User: The target is a recombinase domain-containing protein from Aeromonas, or possibly one domain of it: MQRYNSTHDQFMLARAAANATYFDKLREPVEELLAFGWGYVSLASALNAKGYLTQRGKPFTRESVRTLLNNLGLSTVGAEEQECKEQ

The starting design is a 64-residue minibinder: SPDHYSFAEKVRIYRAILLAIRGVIPGDDPDEEMEVGYQIFGLVYDDGMSVEDAAAEVKRRMAQ

Modelled complex:
Amino acid sequence: MQRYNSTHDQFMLARAAANATYFDKLREPVEELLAFGWGYVSLASALNAKGYLTQRGKPFTRESVRTLLNNLGLSTVGAEEQECKEQ
Amino acid sequence: SPDHYSFAEKVRIYRAILLAIRGVIPGDDPDEEMEVGYQIFGLVYDDGMSVEDAAAEVKRRMAQ
């Protein structure tokens, strides 16, 4: 077994575990905010106001919230009515 | 040396690397982040350096 391959495997495992912990921490706050029926921009503002940050320590934006919801398997139900597809 | 770190410690090392990368890479290129993060991790995991020292070493190498 090559030393490089073993170190790479440990890096990827640590990365996967850190990602899972981060998303697990964020799920409850996000689900609570989604109950208000807000879109991505309002959700980003609410998460920022509560002191949550992206995984890289930056404020949420519309796009990073969309990515967060995709990773959590969640969506903004009201958004389907006019924002995304039917235009 | 190998296996001096528990799994929980390796996760903490990775999180510290995520913060340290902000001072090594000027942009947000995910491929560059992955490669630099791996280089820092290797110096810590294989060579026993602190995250801070490993990040500084990688930054020094990149400036050449």
């Amino acid at each position: 077994m090559q030393r490089y391959n073993s170190t790479h495997d440990q890096f990827m495992l640590a990365r996967a575990a850190a990602n899972a912990t981060y998303f697990d921490k964020l799920r409850e706050p996000v689900e609570e905010l989604l109950a208000f029926g807000w879109g991505y921009v309002s959700l980003a503002s609410a998460l920022n106001a509560k002191g949550y940050l992206t995984q890289r320590g930056k404020p949420f934006t519309r796009e990073s919230v969309r990515t967060l919801l995709n990773n959590l398997g969640l969506s903004t139900v009201g958004a389907e009515e006019q924002e995304c597809k039917e235009q | 040396s190998p296996d001096h770190y528990s799994f929980a410690e390796k996760v903490r090392i990775y999180r510290a690397i995520l913060l340290a990368i902000r001072g090594v890479i000027p942009g947000d290129d995910p491929d560059e982040e992955m490669e630099v993060g791996y280089q820092i991790f290797g110096l810590v995991y294989d060579d026993g350096m602190s995250v801070e020292d490993a990040a500084a070493e990688v930054k020094r190498r990149m400036a050449q």

Where do they meet?

Expert: All structures and binding effects here are computed predictions, not experimental measurements. The site comprises a helical stretch of the target, from Thr7 to Thr21, and a loop from Gln55 to Lys58.

The binder's first helix lays Phe7, Val11 and Tyr14 against the helical stretch, and its second adds Met34, Tyr38, Phe41, Tyr45 and Asp46. At the loop, binder Asp28 and Glu33 form salt bridges with target Lys58 and Arg56, respectively.

User: Does the binder bind the target better with R22P?

Expert: No, it is predicted to bind worse. Binder Arg22, in the first helix, only grazes target Arg56 and Gly57, and the mutant cannot be placed reliably. Proline lacks a backbone amide hydrogen and may distort this part of the helix. The starting design remains the current lead.

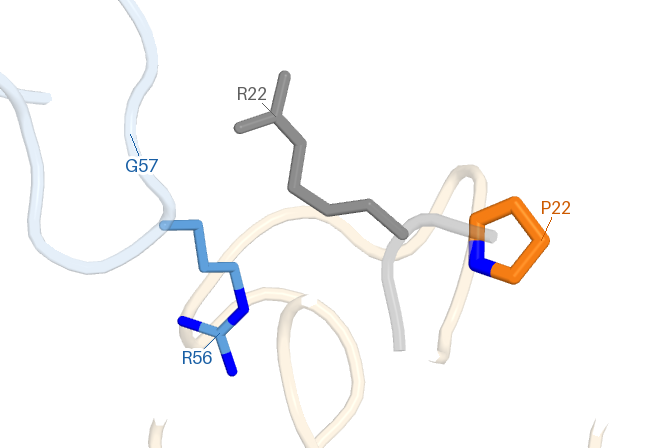
R22P overlaid on the earlier pose near target Arg56 and Gly57, with the old side chain gray, the new one orange and target residues blue. These views use one predicted model apiece and draw its polar contacts as dashes; the text follows the consensus of the predictions, so the two can differ.

User: Is Y14M expected to enhance or reduce affinity?

Expert: It is expected to reduce it, and is dropped. Tyr14, in the binder's first helix, rests against target Phe11, Arg15 and Ala18. Methionine may be a poor stand-in for that polar-tipped ring, though the mutant gives no dependable pose to inspect.

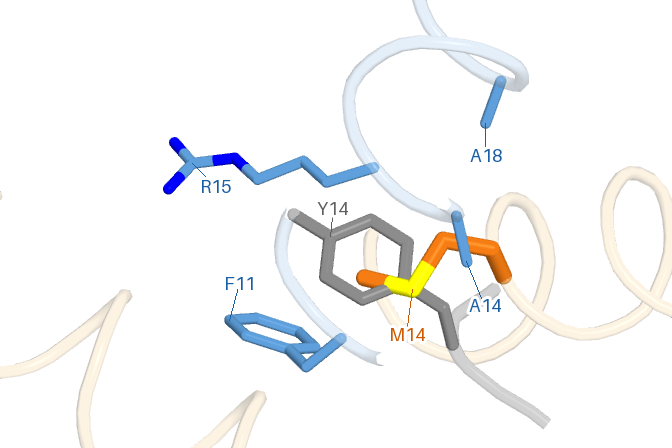
Y14M beside target Phe11, Ala14, Arg15 and Ala18.

User: In short, what is the expected effect of E33R?

Expert: It is expected to diminish binding. Glu33, in the binder's second helix, lies against target Arg56 and forms a salt bridge with it. The mutant's placement is uncertain, but reversing the charge plausibly turns attraction into repulsion. Glu33 stays.

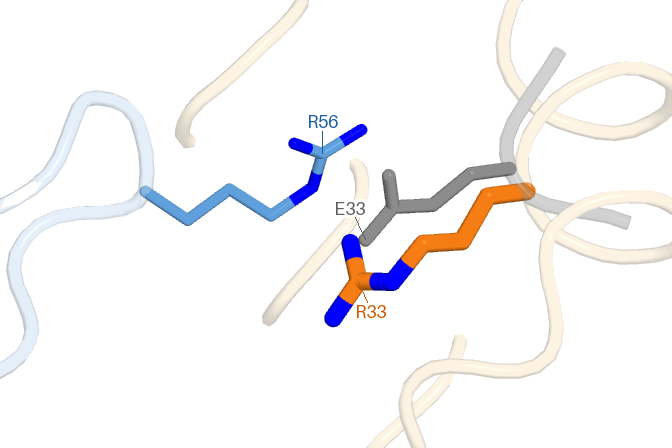
E33R overlaid on the earlier pose, with target Arg56.

User: Is Y45V predicted to strengthen or weaken binding?

Expert: It is predicted to strengthen it greatly, and this mutant becomes the current lead. Tyr45, in the binder's second helix, sits against target Thr7 and Gln10, whereas valine just brushes Gln10. Elsewhere, binder Phe7 gains contact with target Ala14, and binder Arg22 and Ile25 settle against target Arg56. Removing a bulky ring may let the whole binder seat better.

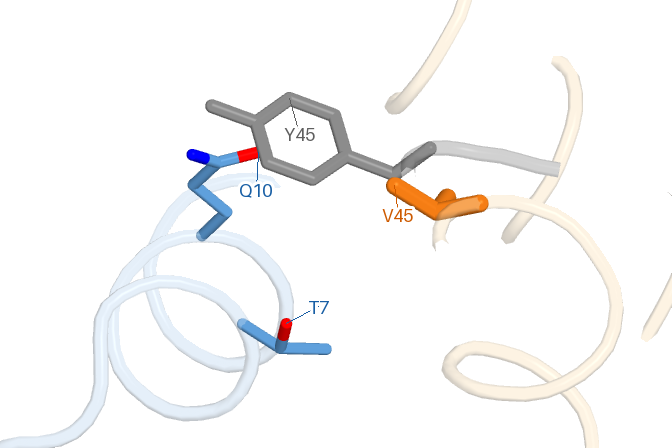
Y45V beside target Thr7 and Gln10.

User: Does the current lead bind better with M34F?

Expert: No, predicted binding is about the same. Met34, in the binder's second helix, touches target Phe11 and Met12. Phenylalanine keeps both contacts and also reaches target Arg15, to no evident benefit. Either hydrophobic side chain seems to serve, and methionine is retained.

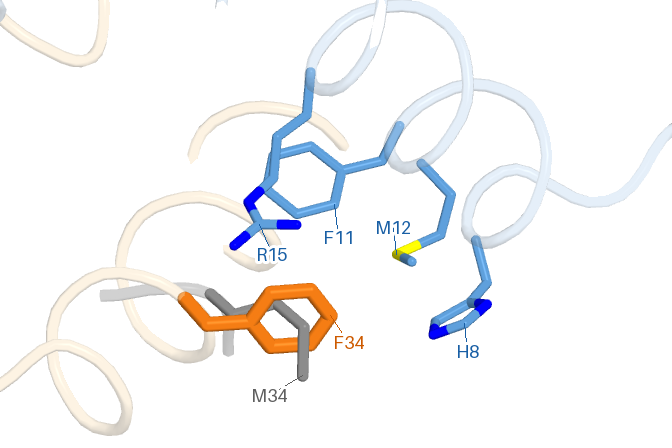
M34F among target His8, Phe11, Met12 and Arg15.

User: With Y45V in place, is Y14M expected to enhance or reduce affinity?

Expert: It is expected to reduce it, so tyrosine stays. Methionine keeps the contacts with target Phe11, Arg15 and Ala18 and adds Ala14. Binder Val11 reaches target Ala17, while target Arg56 gains packing from binder Glu33 and loses it from binder Ile25. These exchanges do not clearly explain the decline.

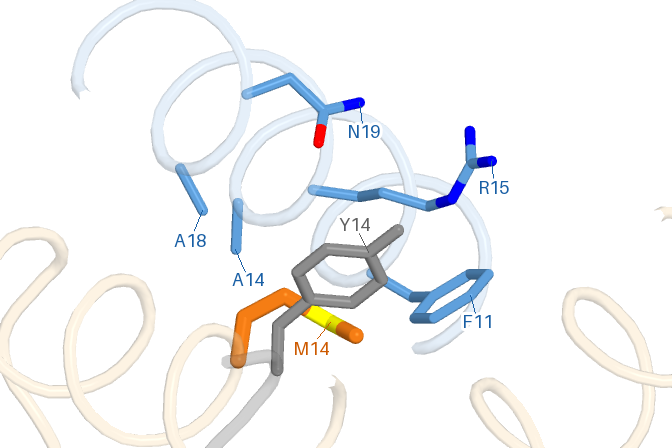
Y14M with target Phe11, Ala14, Arg15, Ala18 and Asn19.

User: What effect is R22N expected to have?

Expert: It is expected to enhance binding. Binder Arg22 lies against target Arg56 and hydrogen-bonds to its backbone. Asparagine preserves both interactions, adds another hydrogen bond to that arginine and contacts target Lys58. A compact, neutral amide probably suits this positively charged loop better than another positive charge. The current lead is now R22N/Y45V.

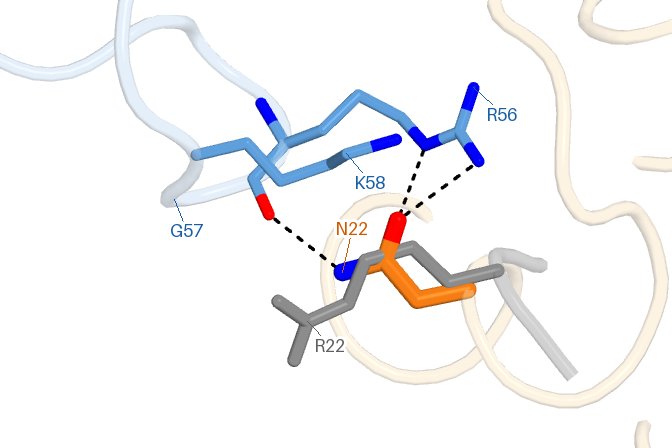
R22N beside target Arg56, Gly57 and Lys58.

User: Is I21T predicted to strengthen or weaken binding?

Expert: It is predicted to weaken it sharply, and is not kept. Ile21, in the binder's first helix, leans on target Arg56, which threonine scarcely reaches. That arginine also loses hydrogen bonds from binder Asn22 and the Gly27 backbone, plus a salt bridge with binder Asp28, although Asn22 gains a hydrogen bond to target Lys58. Isoleucine may hold the arginine where its polar partners can meet it.

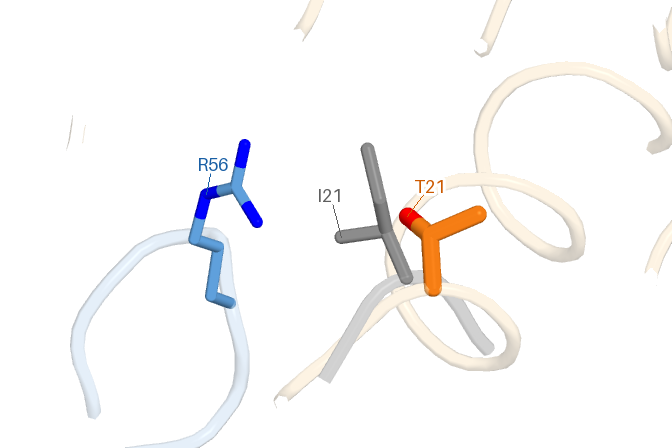
I21T next to target Arg56.

User: Does the binder bind better with I21L?

Expert: No, it is predicted to bind about equally well. Leucine maintains the packing against target Arg56 and adds a hydrogen bond through its own backbone, and binder Leu18 gains both kinds of contact with that arginine. An aliphatic side chain of this size appears sufficient. The current lead keeps Ile21.

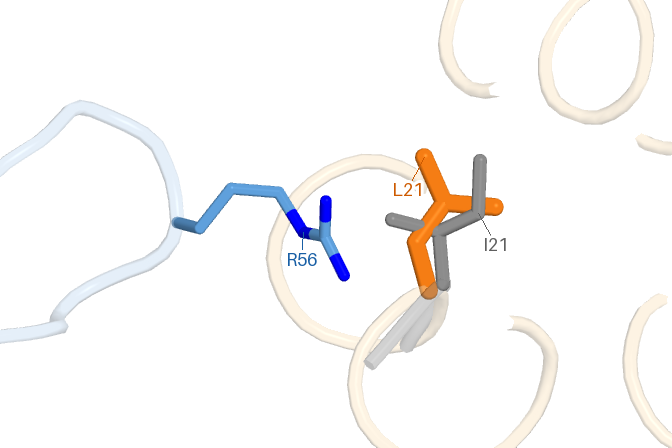
I21L next to target Arg56.

User: Is Y14E expected to be affinity-enhancing or affinity-reducing?

Expert: It is expected to be neither. Glutamate still touches target Phe11 and Arg15, trades Ala18 for Ala14, and forms a salt bridge with Arg15. Binder Val11 and Leu18 gain contact with target Ala17 and Arg15, respectively, while binder Asn22 and Met34 lose target Lys58 and Met12. The charge pair may offset the missing ring. The substitution is not carried forward.

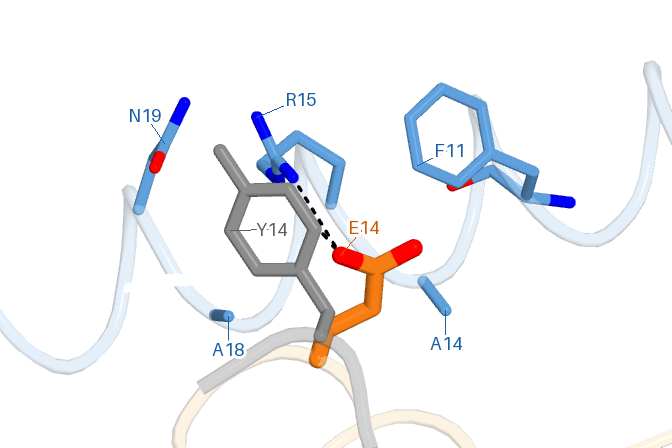
Y14E with target Phe11, Ala14, Arg15, Ala18 and Asn19.

User: Briefly, what is the expected effect of N22Y?

Expert: It is expected to diminish binding greatly. Tyrosine touches target Lys58 but gives up the hydrogen bonds and packing that binder Asn22 makes with target Arg56. The ring is probably unable to put a polar group where the short amide does. Asn22 stays.

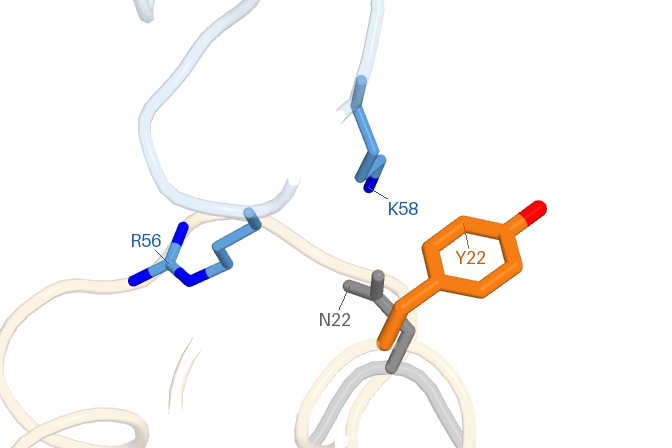
N22Y beside target Arg56 and Lys58.

User: Is the E33K mutant predicted to bind more strongly or more weakly?

Expert: It is predicted to bind far more weakly, and is set aside. The salt bridge from binder Glu33 to target Arg56 disappears, and the binder adopts a different pose, with lysine against target Ala17, Ala20 and Thr21 and paired with Asp24. Together with E33R, this suggests that the original pose accommodates a positive charge here poorly.

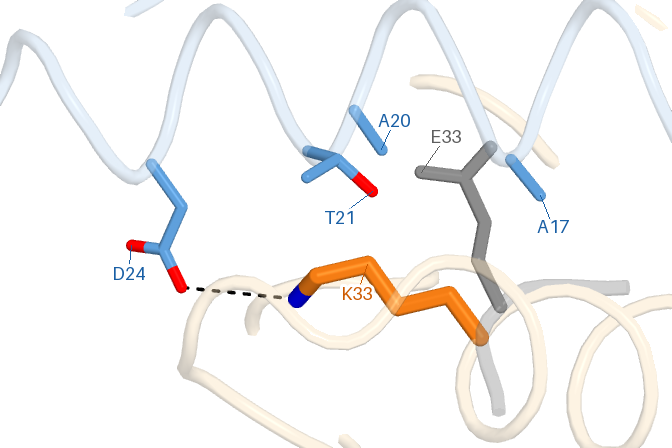
E33K with the old binder overlaid on the new pose, near target Ala17, Ala20, Thr21 and Asp24.

User: Does Y14W make the binder bind better?

Expert: No, predicted binding is much worse. Where binder Tyr14 fits against target Phe11, Arg15 and Ala18, tryptophan yields no trustworthy pose. Its double ring may be too large for the space. The current lead is unchanged.

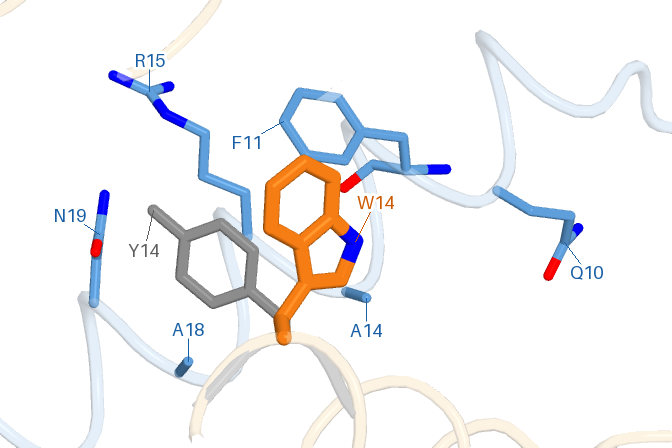
Y14W overlaid on the earlier pose, among target Gln10, Phe11, Ala14, Arg15, Ala18 and Asn19.

User: Is Y14H expected to raise or lower affinity?

Expert: It is expected to do neither, so tyrosine remains. Histidine meets the same target residues, Phe11, Arg15 and Ala18, though binder Asn22 loses touch with target Lys58. Across these mutants, the position seems to accept side chains with a polar end that are no larger than tyrosine.

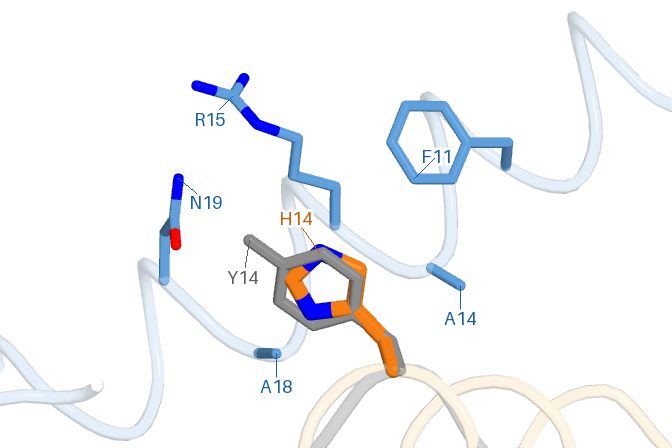
Y14H with target Phe11, Ala14, Arg15, Ala18 and Asn19.

User: What is V11W expected to do to binding?

Expert: It is expected to diminish it, and is dropped. Val11, in the binder's first helix, nestles against target Ala14 and Ala18, while tryptophan lies over target Ala17, Ala18 and Thr21. Alanines let helices approach closely, so a large ring may hinder that fit.

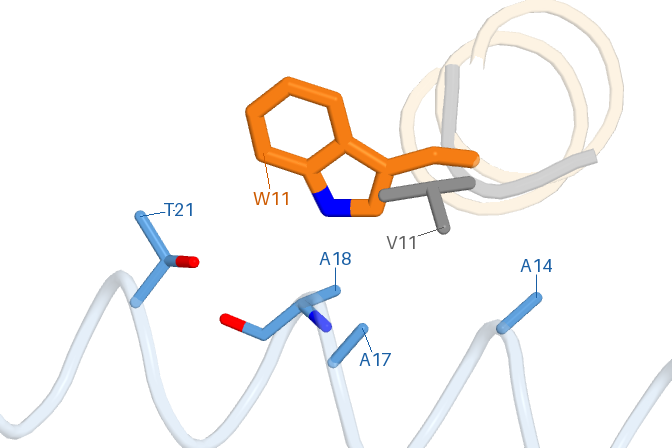
V11W opposite target Ala14, Ala17, Ala18 and Thr21.

User: Is I21Y predicted to strengthen or weaken binding?

Expert: It is predicted to weaken it severely. Unlike binder Ile21, which supports target Arg56, tyrosine finds no consistent target contact. That arginine also loses packing and a hydrogen bond from binder Asn22. Binder Glu33 switches its salt bridge to target Arg15, and the binder's own Arg15 meets target Ala18. The ring appears to upset the arrangement around the loop, and isoleucine is kept.

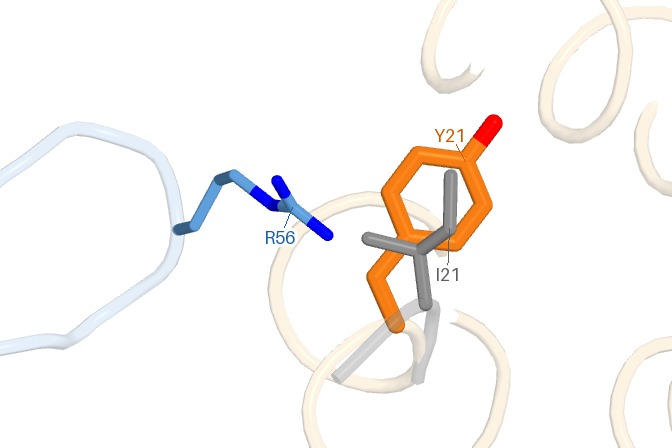
I21Y near target Arg56.

User: Does the binder bind better with L19P?

Expert: No, predicted binding is about the same, and the substitution is not adopted. Leu19, in the binder's first helix, contacts target Arg56. Proline only skims that residue, but binder Leu18 gains contact with it and may compensate. Proline often disrupts helices, and the contacts do not fully explain its tolerance here.

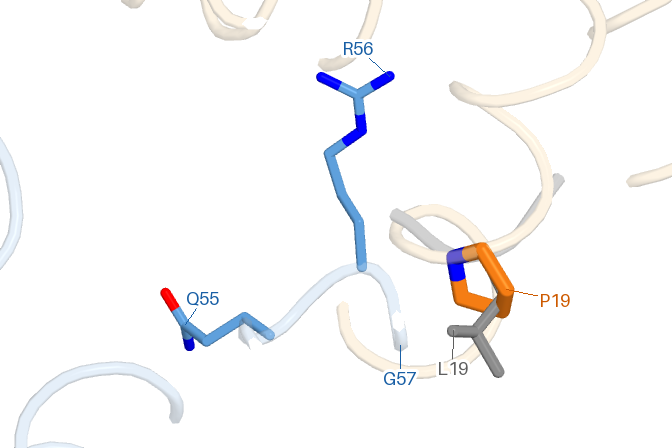
L19P beside target Gln55, Arg56 and Gly57.

User: Which design is best overall?

Expert: The R22N/Y45V mutant, which has a confidently modelled interface and is predicted to bind far better than the start: SPDHYSFAEKVRIYRAILLAINGVIPGDDPDEEMEVGYQIFGLVVDDGMSVEDAAAEVKRRMAQ

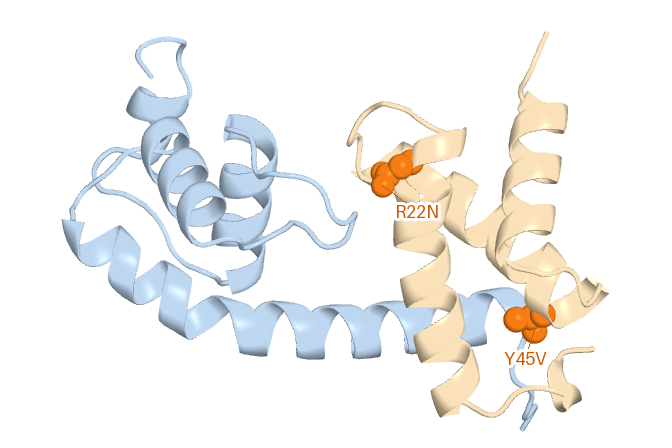
The whole final complex, with the target pale blue, the binder pale orange and the substituted binder side chains, Asn22 and Val45, as orange spheres.

User: What does this target want from a binder?

Expert: The predictions favor a binder that surrounds target Arg56. That means an aliphatic isoleucine or leucine at binder position 21, a compact hydrogen-bonding asparagine at 22, and acidic partners at Asp28 and Glu33, with backbone hydrogen bonds from binder Ile25 and Gly27.

Along the target helix, they favor a close, largely hydrophobic fit, with small valines at binder positions 11 and 45, methionine or phenylalanine at 34, and tyrosine, histidine or glutamate at 14. Binder Phe7, Lys10, Tyr38, Phe41 and Asp46 complete that face, though no mutant tests them.

On the binder, the predictions argue against positive charge at 33, threonine or tyrosine at 21, proline or tyrosine at 22, methionine at 14, tryptophan at 11 or 14, and tyrosine at 45. They favor side chains whose size and charge suit their surroundings, since extra contacts alone do not reliably improve predicted binding.